User: The target is an SCP2 domain-containing protein: MPTVIEIFNEVHSRLTEPGKVGNTTGAYQFDLSGDEGGPFHIVIRDGVGEAGAGAAENPNTTISMSAADFVGLATGKLDPTMAFMTGKLKVRGDMALAMKLQNLLR

The starting binder is a nanobody: EVQLVESGGGLVQPGGSLRLSCAASDYTSAIRVTGWYRQAPGKGREFVAAIDSSDGTEYADSVKGRFTISRDNSKNTVYLQMNSLRAEDTAVYYCAAIVIVGIMRMYWGQGTQVTVSS

Computed backbone of the complex, before any changes:
Amino acid sequence: MPTVIEIFNEVHSRLTEPGKVGNTTGAYQFDLSGDEGGPFHIVIRDGVGEAGAGAAENPNTTISMSAADFVGLATGKLDPTMAFMTGKLKVRGDMALAMKLQNLLR
Amino acid sequence: EVQLVESGGGLVQPGGSLRLSCAASDYTSAIRVTGWYRQAPGKGREFVAAIDSSDGTEYADSVKGRFTISRDNSKNTVYLQMNSLRAEDTAVYYCAAIVIVGIMRMYWGQGTQVTVSS
């Protein structure tokens, strides 16, 4: 099982490659709870982006969930729409941007 | 637009069973998750059970072991089998579906009353 840090490092690596993010533009704040928890961000602009620990400055969407559930999401063990329906994933802000998250976490 | 029609509610004695149905129409291939919520008088709407397009299921702790969600794709219908009913299960039960067609939308049925009383 990857750690939360490893997941964000992999996302960051993919975001530094031109053309990898398609037409997504936006800022994600993740408020993860429990072990490995804390604030994390993914920010994408003009086809490039970055991801890592720490809060986003002006997030378009804020996603709250446990760190364990986040790892499940990133590894395909937890479906994001099921997570939303059951309350394991909570969204404040842009819902459409939040639902594009699965494309980023492959 | 997705439309959801619930049926199967009614009055039942404690320990009894009911089967709720949620029939979906229009755009049913875009449904990602279908589930049930309930709302008792004076309380907020709470999650009960859900099933995704791969037959993955989730249940609220209060209903695990007593309720079973299932799907019949040939009828575009999701079922909630409710066994060992208790007075605290009394509520209006709402079917809900999450659909993604470009954007995520959540659709709700009008609800069906379940009353558990002796």

Where do they meet?

Model: On a mostly helical, methionine-rich patch of the target. With each chain numbered sequentially, rather than by an antibody scheme, the binder's V33, Y37, F47, A50 and I98 surround target M85, while its M104 reaches target F84, M95 and M99. All structures and binding outcomes here are computed predictions, not measurements.

User: Binder G35, in CDR1, only grazes target M85. Would G35V strengthen the grip?

Model: No, the predicted grip is far weaker, and the mutant has no reliable bound position. There may be no room for a side chain so near target M85.

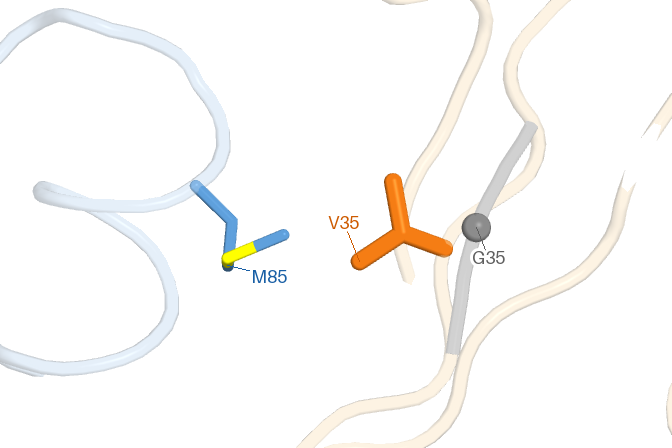
G35V beside target M85, with the old residue gray, the new one orange and the target's residues blue. The close-ups each come from a single predicted structure, whose polar contacts are dashed; the text counts only contacts that most of the models share.

User: Binder V33 rests against target T81, M82 and M85. Does a mutant combining V33Y with G35L lose affinity?

Model: Yes, predicted affinity falls sharply, and the binding arrangement is uncertain. Both mutations add bulk, so crowding is plausible, but their effects cannot be separated.

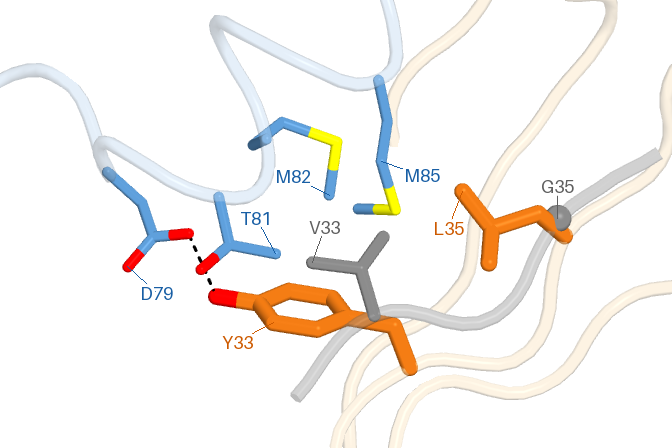
V33Y and G35L with target D79, T81, M82 and M85.

User: Up, down or flat: what does G35N, a polar replacement for that glycine, do to binding?

Model: Far down in the prediction, with no trustworthy placement. Asparagine fares like valine, suggesting a problem of space more than polarity.

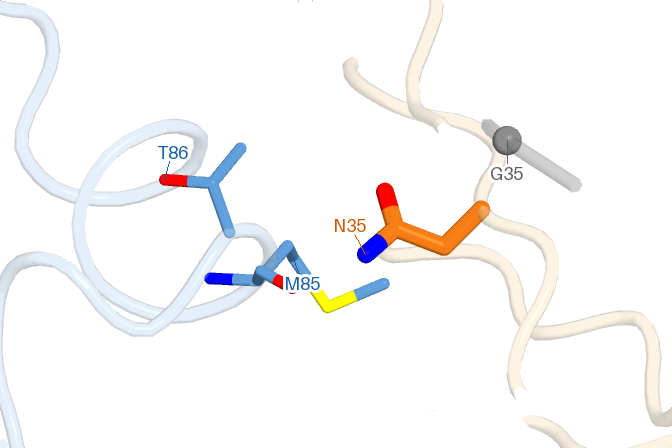
G35N with target M85 and T86.

User: Binder M106, in CDR3, brushes target F84 and M85. True or false: M106K costs some binding.

Model: False; it gains predicted binding and is carried forward. K106 lies against target F84 and hydrogen-bonds to its backbone, probably helped by an amino group that methionine lacks. Elsewhere, binder A96, I103 and M104 gain contacts with target M85, M99 and T81, respectively.

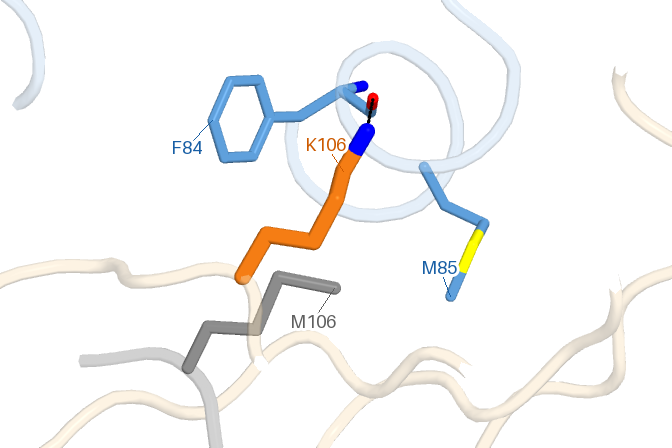
M106K with target F84 and M85.

User: Binder I103 now touches target A96 and M99. Is I103P better, worse or the same as the best design so far?

Model: Worse, as modelled. P103 makes no lasting contact, and binder K106 loses its hydrogen bond to target F84. Proline's constrained backbone may reshape this stretch of CDR3.

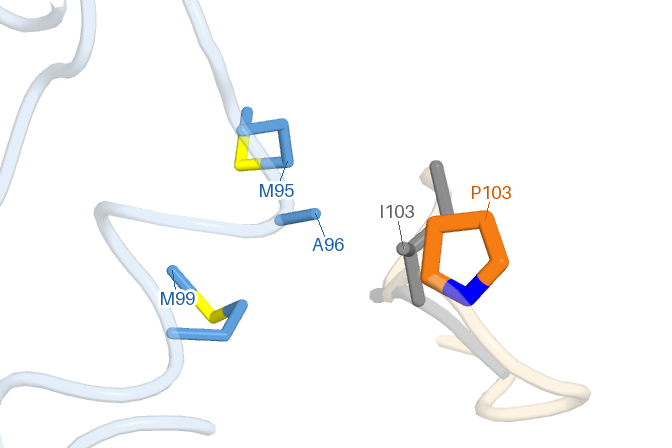
I103P with target M95, A96 and M99.

User: Binder M104 sits against target T81, F84 and M99. Would M104F, together with G35V near target M85, tighten binding?

Model: No, predicted binding is much weaker, with no dependable structure for the complex. G35V is damaging alone, so this says little about phenylalanine at 104.

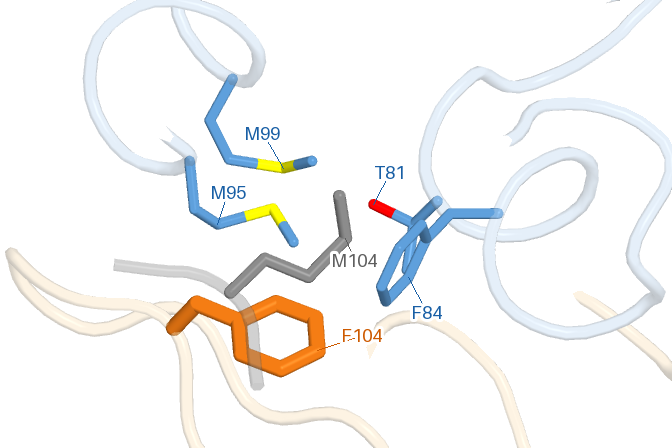
M104F with target T81, F84, M95 and M99.

User: Does I103L, changing the binder's contact with target A96 and M99, lose affinity?

Model: Yes, affinity is predicted to drop. Leucine keeps target A96 but loses M99. It is the same size as isoleucine, so the different branching probably matters.

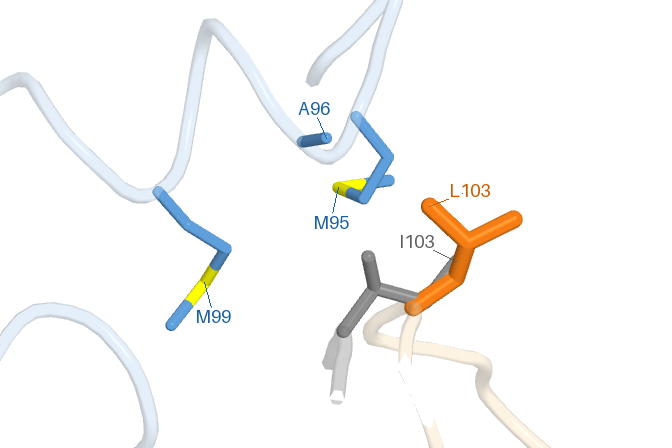
I103L with target M95, A96 and M99.

User: In CDR3, binder I98 contacts target T81, F84 and M85, while I100 skims target T81 and M99. Is binding up, down or flat with I98D plus I100L?

Model: Steeply down, by prediction, and no clear binding position emerges. Burying aspartate's charge against nonpolar side chains could be costly, though I100L may contribute.

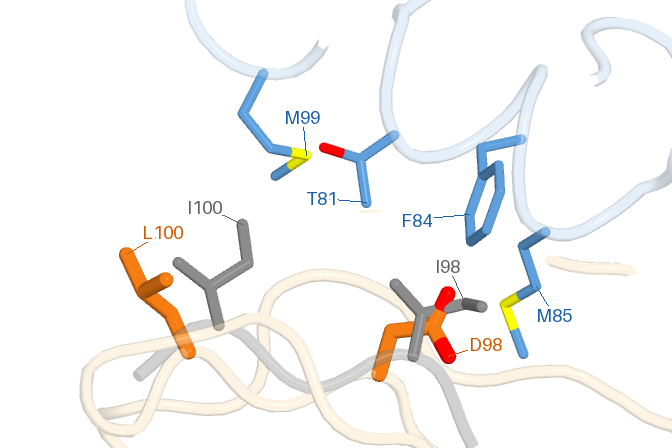
I98D and I100L with target T81, F84, M85 and M99.

User: The binder's own A96, at the start of CDR3, touches target M85. True or false: A96N costs binding.

Model: True, the computed loss is large, and the mutant cannot be placed with confidence. A bigger, polar side chain probably fits poorly against that methionine.

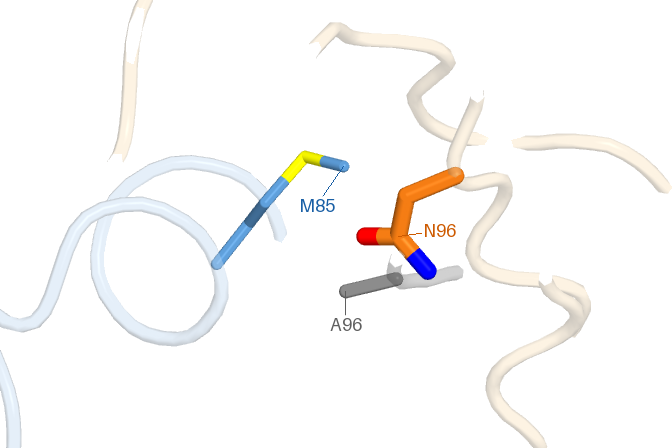
Binder A96N with target M85.

User: Is M104I, at the binder's contact with target T81, F84 and M99, better, worse or the same?

Model: Far worse for predicted binding. I104 touches target M95 and M99, but neither T81 nor F84. Binder I103 also loses target M99, and K106 loses its hydrogen bond. Methionine's long, flexible chain seems to reach where branched isoleucine cannot.

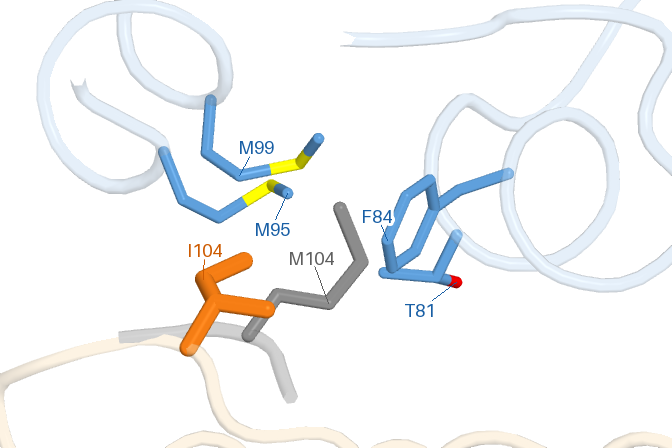
M104I with target T81, F84, M95 and M99.

User: Would I98K strengthen the binder's hold where isoleucine meets target T81, F84 and M85?

Model: No, the modelled hold weakens greatly, leaving no reliable contacts to read. Lysine is likely too long and too polar for this spot.

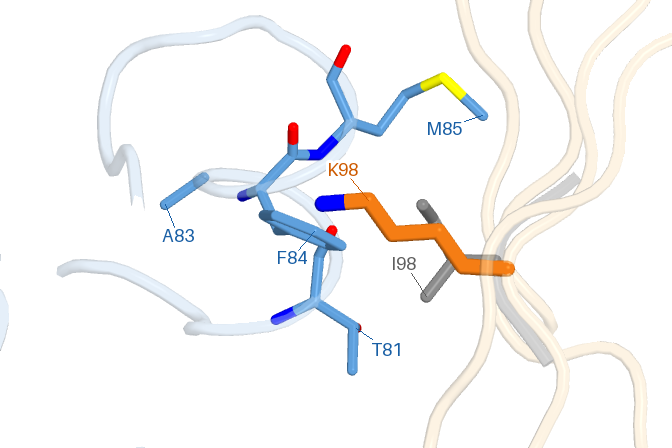
I98K laid onto the earlier design's pose, with target T81, A83, F84 and M85.

User: Binder R32, in CDR1, leans on target T81, and binder V99, in CDR3, has no persistent target contact. Does R32K with V99M lose affinity?

Model: No, it gains predicted affinity, and both mutations join M106K in the best design so far. K32 still touches target T81, and the binder's new M99 has no persistent contact either. The contacts do not explain the gain, and neither mutation can be credited alone.

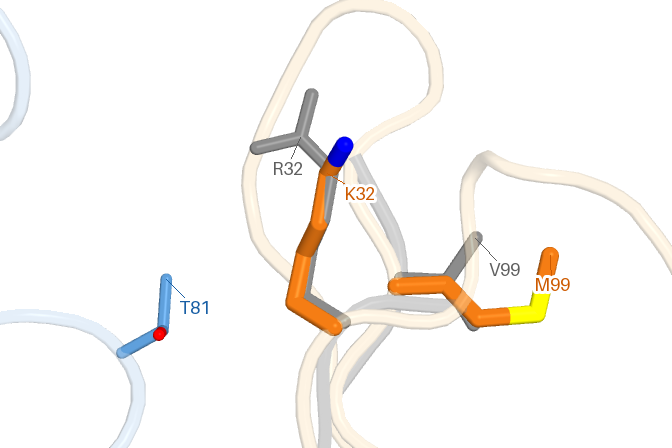
R32K and V99M with target T81.

User: Binder G35 still lies just at the edge of target M85. Up, down or flat for G35Q?

Model: Predicted binding goes far down, and the bound position is uncertain. Even flexible glutamine appears to need more room than there is.

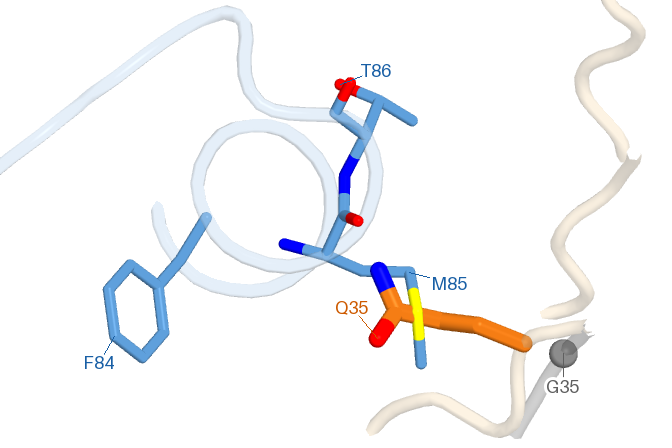
G35Q laid onto the earlier design's pose, with target F84, M85 and T86.

User: Binder R105 grazes target F84, and I98 still meets target T81, F84 and M85. True or false: I98L with R105S costs binding.

Model: True, a heavy loss is predicted, with no convincing complex. Leucine's shape may fit poorly, or arginine may support CDR3, but the pair leaves this open.

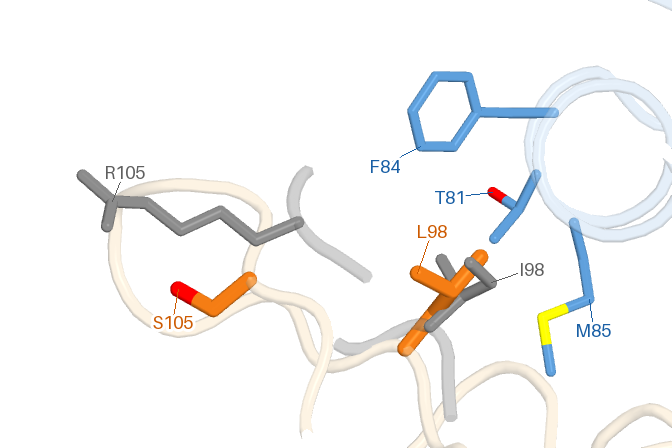
I98L and R105S with target T81, F84 and M85.

User: In the best design so far, binder T34 lightly touches target M85, and K106 now only brushes target F84 and M85. Is T34L with K106S better, worse or the same?

Model: Much worse in the prediction, without a settled placement. Serine may be too short to reach target F84, or leucine may disturb CDR1, or both.

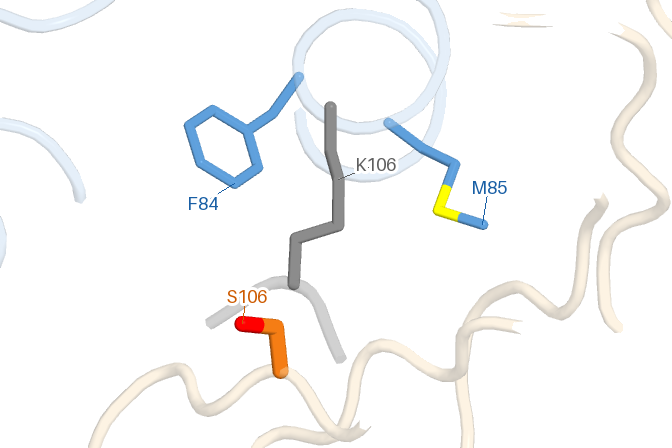
K106S with target F84 and M85.

User: Would I98V, shortening the binder side chain against target T81, F84 and M85, strengthen the grip?

Model: Yes, predicted binding strengthens, and the mutation is kept. V98 touches the same target residues. Valine retains isoleucine's branching next to the backbone with one carbon less, which may ease a tight fit.

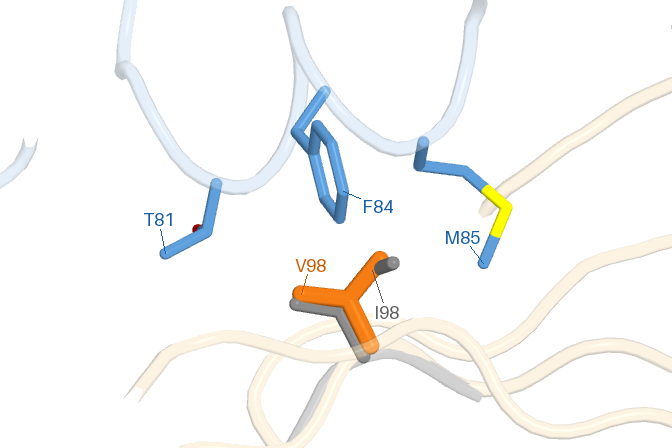
I98V with target T81, F84 and M85.

User: Binder I103 now contacts target M95, A96 and M99. Does I103P lose affinity in this setting?

Model: No, predicted affinity is about the same, so the best design so far keeps I103. P103 touches only target M95. Binder M104 gains target V91 and A98 and a backbone-to-backbone hydrogen bond with M95, while giving up its packing against T81 and M95. Binder I100 loses target M99. The new contacts may offset the losses, which would explain why proline is tolerated this time.

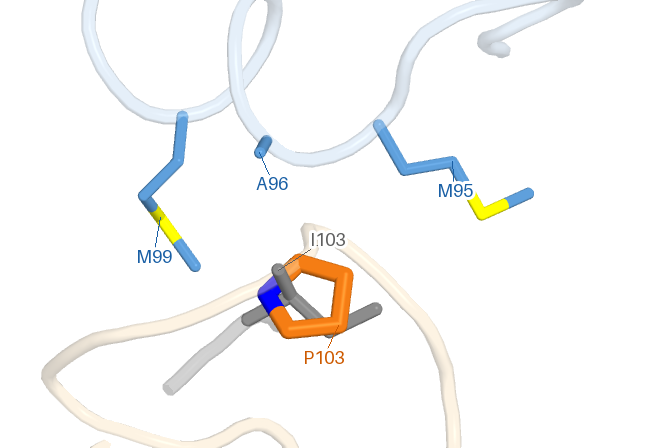
I103P with target M95, A96 and M99.

User: Which design is best overall?

Model: The one carrying R32K, I98V, V99M and M106K. It has a confidently modelled interface and is predicted to bind far better than the start: EVQLVESGGGLVQPGGSLRLSCAASDYTSAIKVTGWYRQAPGKGREFVAAIDSSDGTEYADSVKGRFTISRDNSKNTVYLQMNSLRAEDTAVYYCAAVMIVGIMRKYWGQGTQVTVSS

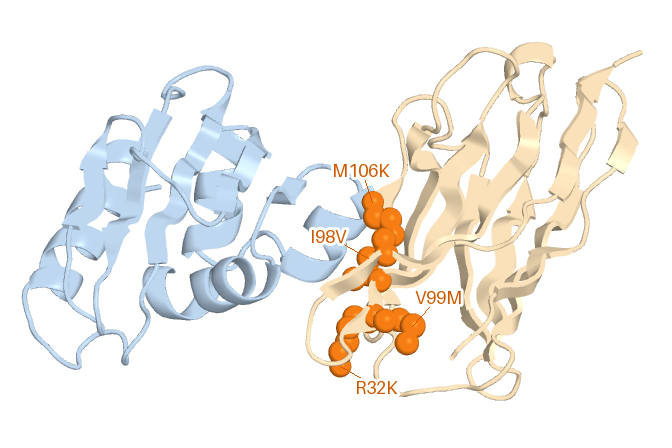
The final complex, with the target pale blue, the binder pale orange and side chains that differ from the start as orange spheres.

User: What does this target want from a binder?

Model: The predictions favor a close, largely nonpolar fit around target M85, made by binder V33, Y37, A96 and V98, with glycine at 35 leaving room. Binder A50, D52 and E58 cover target M82, and F47 meets T86. Hydrogen bonds to the target's backbone run from binder Y37 to M85 and, less consistently, from K106 to F84.

Toward target M95 and M99, they favor a flexible methionine at binder position 104 and isoleucine at 103, where proline's effect depends on the rest of the design. Binder K32 and M99 are supported only as a pair.

They argue against larger residues at binder position 35, asparagine at 96, charge at 98, leucine at 103 and isoleucine at 104. On this patch, a side chain's size and branching appear to matter along with its hydrophobicity.